The N-terminal methionine of the target, a DUF4440 domain-containing protein from Enterobacteriaceae, rests against the framework and CDR2 of the starting nanobody, while CDR3 lies along the following helix and a neighbouring strand. All structures and binding outcomes here are computed predictions, and none has been measured.

Target sequence: MNADVLALLTLETQRQQALVAGDSVRLAALLADDLVHIHSTGMVQGKAGFLEHVVKMGGFVAIERPTPDIRLLGDIALISGETRNVVRSLHDGAERVRHGFSTLVLRRSPQGWQIILSQMTPFAA

Starting nanobody: EVQLVESGGGLVQPGGSLTLSCAASGFTVSRSVMAWYRQAPGKKRELVAYILPNGSTDYMDSVKGRFTISRDNAKNSVYLQMNSLRAEDTAVYYCAKYLVGVVKNPSTEIAYWGQGTLVTVSS

The two are predicted to dock like this:
Amino acid sequence: MNADVLALLTLETQRQQALVAGDSVRLAALLADDLVHIHSTGMVQGKAGFLEHVVKMGGFVAIERPTPDIRLLGDIALISGETRNVVRSLHDGAERVRHGFSTLVLRRSPQGWQIILSQMTPFAA
Amino acid sequence: EVQLVESGGGLVQPGGSLTLSCAASGFTVSRSVMAWYRQAPGKKRELVAYILPNGSTDYMDSVKGRFTISRDNAKNSVYLQMNSLRAEDTAVYYCAKYLVGVVKNPSTEIAYWGQGTLVTVSS
Repeated sequence: MNADVLALLTLETQRQQALVAGDSVRLAALLADDLVHIHSTGMVQGKAGFLEHVVKMGGFVAIERPTPDIRLLGDIALISGETRNVVRSLHDGAERVRHGFSTLVLRRSPQGWQIILSQMTPFAA
Repeated sequence: EVQLVESGGGLVQPGGSLTLSCAASGFTVSRSVMAWYRQAPGKKRELVAYILPNGSTDYMDSVKGRFTISRDNAKNSVYLQMNSLRAEDTAVYYCAKYLVGVVKNPSTEIAYWGQGTLVTVSS
């Protein structure tokens, strides 16, 4: 049995739940200390900066994502696929939809899988 | 409302066969990660088999070659064909739908579960 596939899908669900809750403790547990997060705008943050960003936003309003593709490469995994993220703008409080392709790169560790890279590539307007 | 209703359990002799069914409503089975779990008395619930939206399947080692997970999109149902049954397969079998796709509220739930169906393998 390749239990890693379901473990990675569980992690993705937990990531989405933490983002919607704005729960930096739950989210931090899924992120490696050397995380690189690349926003849809191209802005790059490390783990601490990304966690502070999520808290400032008050979390995501919703995440709608078809079952993503999972690729296992030994101690490295990729979770990739379409996502529709609904966030509330810090500028005017409006809900905004970010639709695009989300890529996660994960590394196996003693605590389980941890995200080392996360990136959102927006679909062309 | 998501609902999962398992059926097809029963008493069977070693070497026999059973087909378990999981009728689903409130979501589309073919777009979901679906799994069968089982729990024997005094044991932890364990993953038996899963099927992904793209049709990919996998099985726990002890059931490979004996069990087959499948789905019928027209009936919105998932099945577990169990052949060459052994005493150690005795358990309550649960159908599960993984919570992948839409997150709108804070939650720690990972899957929806059915009520379970008992399989007893006994001479």

Numbering is sequential along each chain and follows no antibody scheme. Every substitution is in the binder, and each variant is built on and compared with the incumbent, the best design so far.

## p.Thr108Glu

Thr108 in CDR3 only grazes target Gln17 and Arg26. Glutamate is predicted to improve binding greatly, and this variant becomes the incumbent. The Glu108 backbone hydrogen-bonds to target Gln17, and binder Pro106 settles against target Gln17 and Val20, though some contacts elsewhere disappear. A negative charge may suit the nearby target Arg26, although no salt bridge appears.

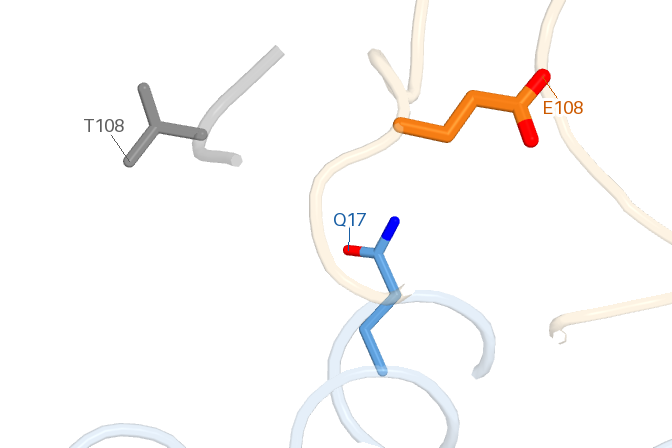
p.Thr108Glu beside target Gln17, with the old binder laid onto the new pose, the old side chain gray, the new one orange and the target blue. Throughout, dashed lines are the polar contacts of just the one model drawn; only those that persist from model to model count as bonds in the text.

## p.Gly101Ile

Gly101 in CDR3 shares a backbone hydrogen bond with target Arg65. Isoleucine is predicted to impair binding. The bond disappears, leaving only glancing contact with target Glu64 and Arg65. Glycine probably lets the loop approach this strand more closely than a branched residue can.

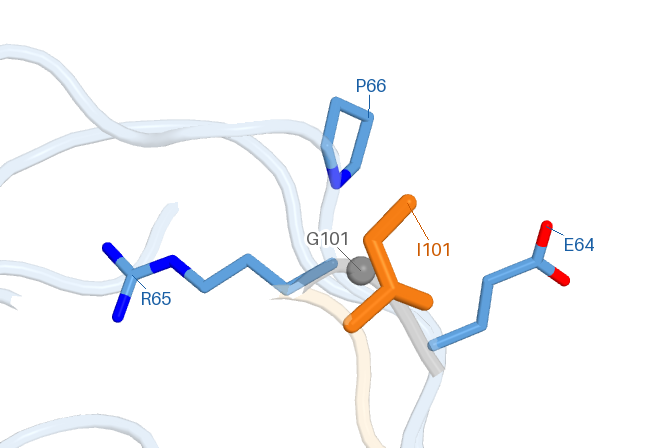
p.Gly101Ile with target Glu64, Arg65 and Pro66.

## p.Pro53Gln + p.Lys104Arg

Pro53 in CDR2 rests on target Thr67, and Lys104 in CDR3 on target Ala62. The pair is predicted to improve binding, and both substitutions join Glu108 in the incumbent. Gln53 hydrogen-bonds to target Thr67, while Arg104 keeps the lysine's contact. A polar partner for the threonine is a plausible gain, but neither substitution is tested alone.

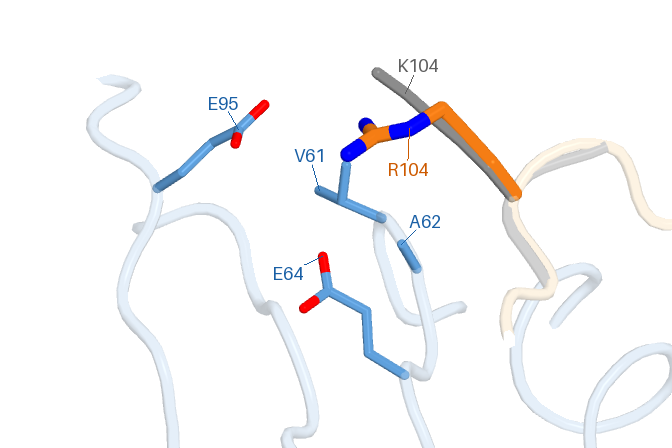
p.Lys104Arg with target Val61, Ala62, Glu64 and Glu95.

## p.Tyr59Gly + p.Val103His

Tyr59 in CDR2 bonds backbone to backbone with target Met1. Val103 in CDR3 does likewise with target Ile63 and nestles against target Gln16, Gln17 and Val20. These substitutions are predicted to impair binding severely. Gly59 keeps its bond, but His103 trades the valine's contacts for target Glu64, and binder Gly101 loses its bond to target Arg65. Histidine may be too large here, though glycine could also loosen CDR2.

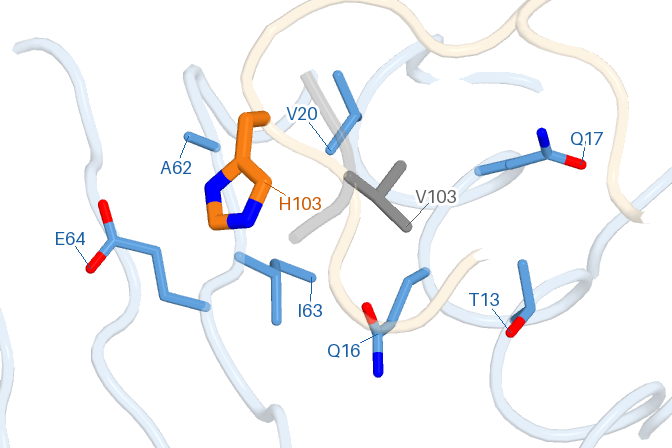
p.Val103His with target Gln16, Gln17, Val20, Ile63 and Glu64.

## p.Gln53Thr + p.Glu108Pro

Binder Gln53 hydrogen-bonds to target Thr67, and the binder's Glu108 backbone to target Gln17. The variant is predicted to impair binding greatly and yields no reliable model of the complex. Threonine may be too short, and proline removes a charge while constraining the backbone, but both explanations are conjecture.

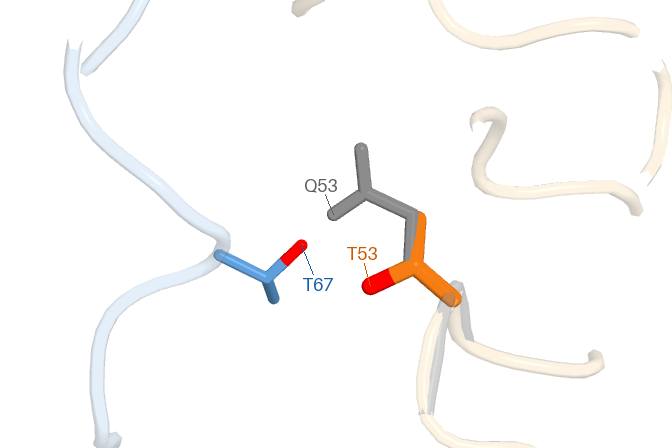
p.Gln53Thr near target Thr67, with the variant laid onto the incumbent's pose.

## p.Leu99Val + p.Pro106Arg

In CDR3, Leu99 touches target Thr13 and bonds to it through the backbone. Pro106 covers target Gln17, Val20 and Ala21, its backbone bonding to target Arg26. Replacing both is predicted to impair binding sharply. Val99 retains the leucine's contacts, whereas Arg106 holds only target Ala21, through packing and a hydrogen bond. Losing proline's compact fit may outweigh a new salt bridge between binder Arg104 and target Glu64, although Val99 could share the blame.

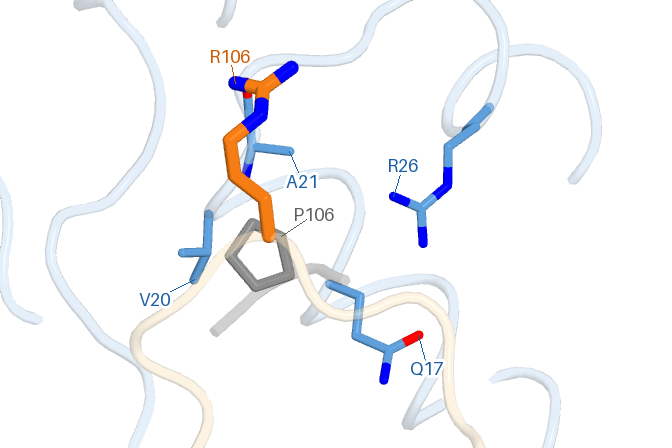
p.Pro106Arg with target Gln17, Val20, Ala21 and Arg26.

## p.Val102Lys + p.Val103Thr

Binder Val102 leans on target Glu64, and binder Val103 sits between the helix and strand. Together the substitutions are predicted to impair binding. Existing contacts persist and Thr103 adds a hydrogen bond to target Gln16, so contacts do not explain the result. Burying a hydroxyl in place of a methyl group may be costly.

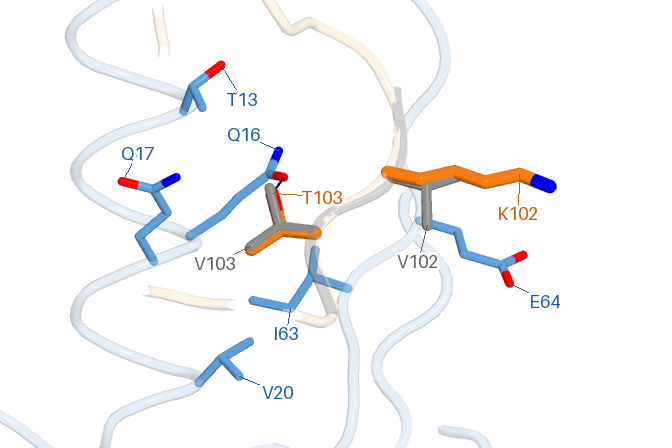
p.Val102Lys + p.Val103Thr with target Gln16, Gln17, Val20, Ile63 and Glu64.

## p.Glu108Leu

Binder Glu108 meets target Gln17 through its backbone. Leucine here is predicted to impair binding greatly. It lies against target Arg26 without the glutamate's hydrogen bond, and binder Gln53 loses its bond to target Thr67. Hydrophobic contact seems a poor replacement for an acid near this arginine.

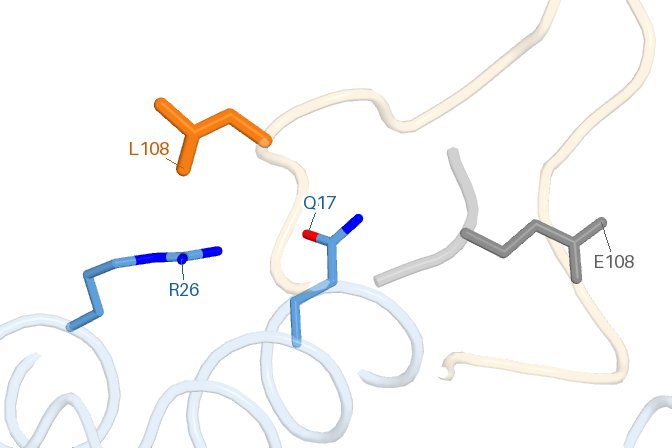
p.Glu108Leu with target Gln17 and Arg26, the old binder laid onto the new pose.

## p.Val103Ala

The side chain of binder Val103 reaches target Gln16, Gln17 and Val20. Trimming it to alanine is predicted to impair binding. Ala103 keeps the glutamine contacts and the backbone bond to target Ile63 but falls short of target Val20, suggesting that this hydrophobic contact matters.

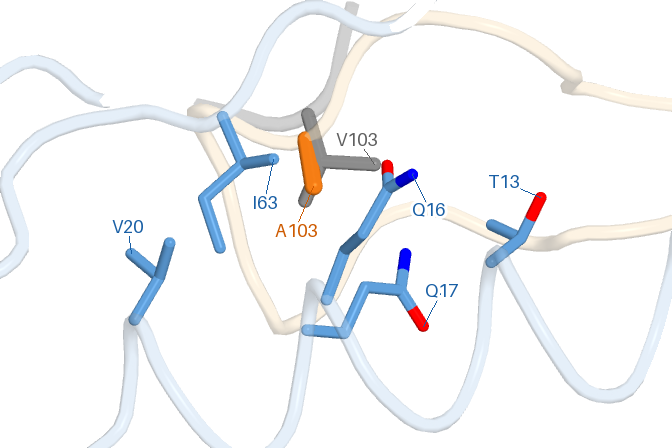
p.Val103Ala with target Gln16, Gln17, Val20 and Ile63.

## p.Tyr59Met + p.Ile110Tyr

Binder Tyr59 pairs with the backbone of target Met1, while Ile110 in CDR3 spans target Thr10, Thr13, Gln14 and Gln17. This combination is predicted to impair binding. Met59 loses the backbone bond, and Tyr110 no longer touches target Thr13. Either loss could be responsible.

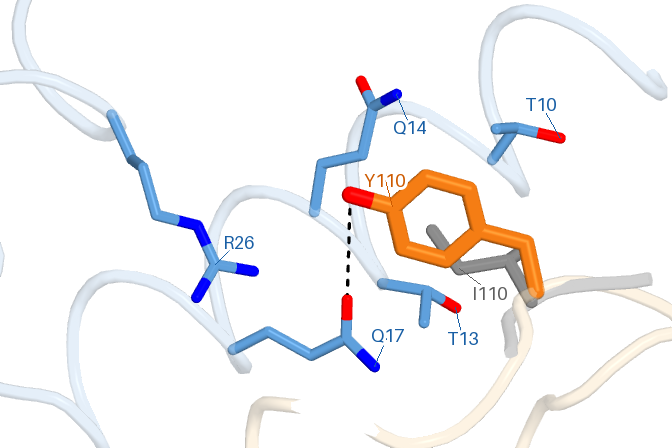
p.Ile110Tyr with target Thr10, Thr13, Gln14 and Gln17.

## p.Tyr59Ile + p.Leu99Ile

Binder Tyr59 bonds to target Met1, and binder Leu99 lies against target Thr13. Isoleucine at both positions is predicted to impair binding severely. The Ile59 backbone bonds to target Asn2 instead, and binder Leu47 and Tyr50 release target Met1. Ile99 keeps its backbone bond to target Thr13 but loses the packing. Branching close to the backbone may fit poorly at either position.

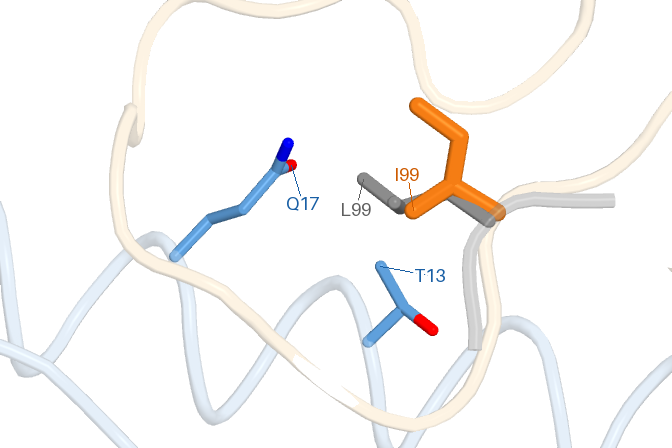
p.Leu99Ile with target Thr13 and Gln17.

## p.Val102Trp + p.Pro106Trp

Binder Val102 contacts target Glu64, and binder Pro106 fits against the helix around target Val20. The tryptophans are predicted to impair binding greatly, and the nanobody cannot be placed with confidence. One or both rings may be too bulky for this closely fitted loop.

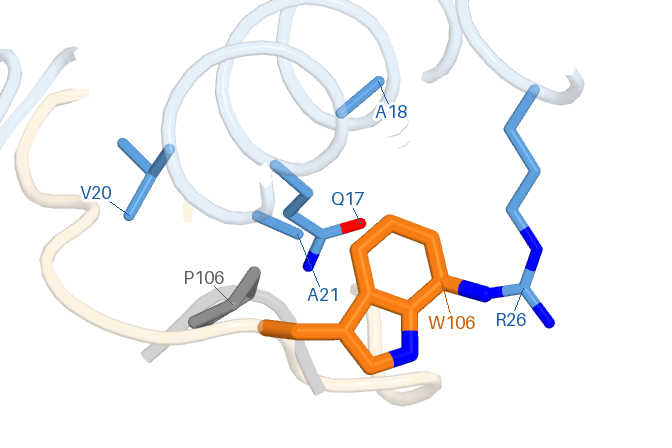
p.Pro106Trp with target Gln17, Ala18, Val20, Ala21 and Arg26.

## p.Gln53Thr + p.Val103Ala

Binder Gln53 bonds to target Thr67, while binder Val103 bridges the helix and target Ile63. Shortening both is predicted to impair binding sharply, and no dependable pose emerges. Since p.Val103Ala alone does less harm, Thr53 probably adds to the damage, perhaps by failing to reach target Thr67.

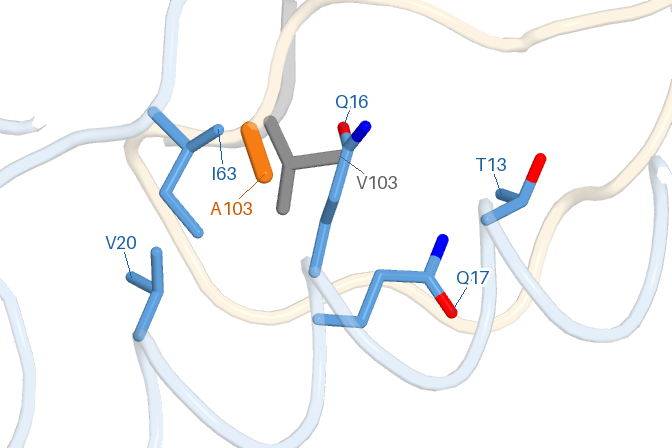
p.Val103Ala with target Thr13, Gln16, Gln17, Val20 and Ile63.

## p.Ile110Phe

Binder Ile110 lies across target Thr10, Thr13, Gln14 and Gln17. Phenylalanine is predicted to impair binding. It touches the same residues, but binder Gln53 switches its bond from target Thr67 to the backbone of target Pro66. The Tyr110 variant shows the same switch, so an aromatic ring here may nudge the whole nanobody.

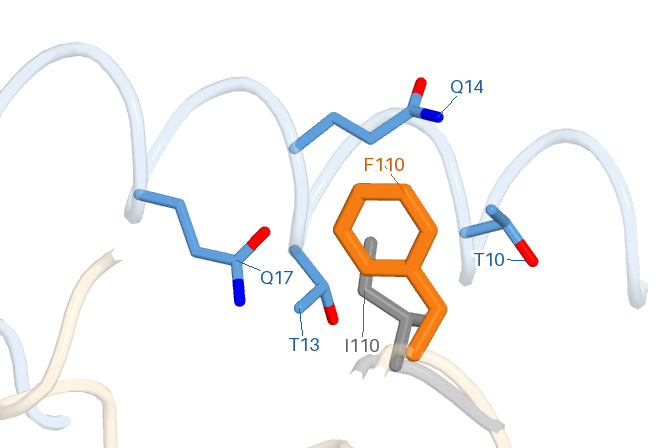
p.Ile110Phe with target Thr10, Thr13, Gln14 and Gln17.

## p.Tyr59Phe + p.Glu108Tyr

The backbones of binder Tyr59 and Glu108 bond to target Met1 and Gln17, respectively. The pair is predicted to impair binding greatly. Phe59 merely brushes target Met1. Tyr108 keeps its backbone bond, rests on target Gln17 and Arg26 and bonds to target Asp23, while binder Pro106 loses its bond to target Arg26. The missing charge may matter, as with leucine, but its effect cannot be separated from that of Phe59.

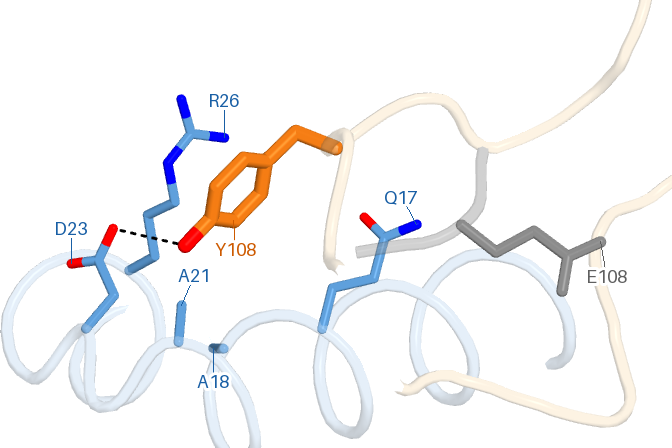
p.Glu108Tyr with target Gln17, Asp23 and Arg26, the old binder laid onto the new pose.

## p.Val103His

Binder Val103 tucks against target Gln16, Gln17 and Val20. On its own, histidine is predicted to impair binding severely. It bonds to target Gln16 and stays paired with target Ile63, but loses target Gln17 and Val20. Alongside the alanine and threonine variants, this suggests a space suited to a nonpolar side chain of valine's size.

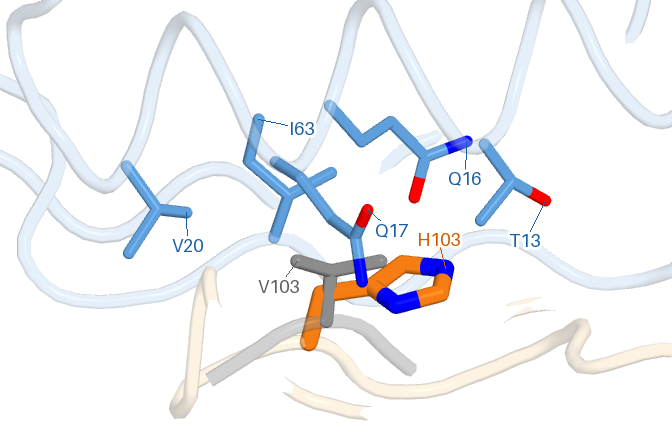
p.Val103His with target Thr13, Gln16, Gln17, Val20 and Ile63.

## p.Tyr98Ala

Tyr98, near the start of CDR3, presses against target Leu6. Removing its ring is predicted to impair binding greatly, leaving no trustworthy pose. The tyrosine may both cover the leucine and support the loop's shape.

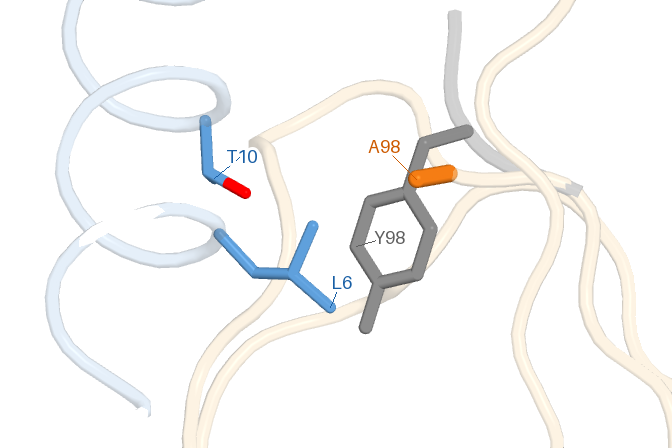
p.Tyr98Ala near target Leu6 and Thr10, with the variant laid onto the incumbent's pose.

## The resulting design

The best design overall is p.Pro53Gln + p.Lys104Arg + p.Thr108Glu. These substitutions are predicted to improve binding greatly over the start, with moderate confidence in the modelled interface.

Final sequence: EVQLVESGGGLVQPGGSLTLSCAASGFTVSRSVMAWYRQAPGKKRELVAYILQNGSTDYMDSVKGRFTISRDNAKNSVYLQMNSLRAEDTAVYYCAKYLVGVVRNPSEEIAYWGQGTLVTVSS

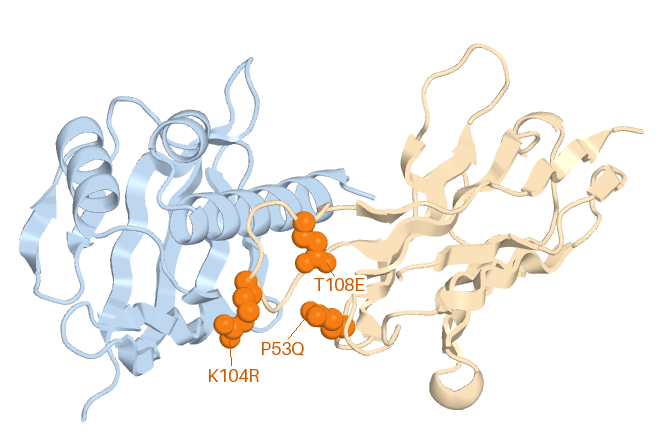
The final complex, with the target pale blue, the binder pale orange and the side chains that differ from the start as orange spheres.

## What this target wants

The predictions favor a CDR3 fitted closely between helix and strand. Binder Gly101 and Val103 pair with the backbones of target Arg65 and Ile63, while the nonpolar binder residues Leu99, Val103, Pro106 and Ile110 cover the helix. They also favor glutamate at binder position 108, near target Arg26, and tyrosine at 98, against target Leu6. Binder Gln53, reaching target Thr67, is favored together with Arg104. Binder Leu47, Tyr50 and Tyr59 hold the target's N-terminus, though Tyr59 is only ever changed alongside another residue.

The predictions disfavor isoleucine at binder position 101, alanine or histidine at 103, aromatic rings at 110, and loss of the acid at 108 or the ring at 98. Bulky residues at 106 and threonine at 53 also look unfavorable, on evidence from paired substitutions. An added hydrogen bond or salt bridge does not appear to make up for lost packing along the helix.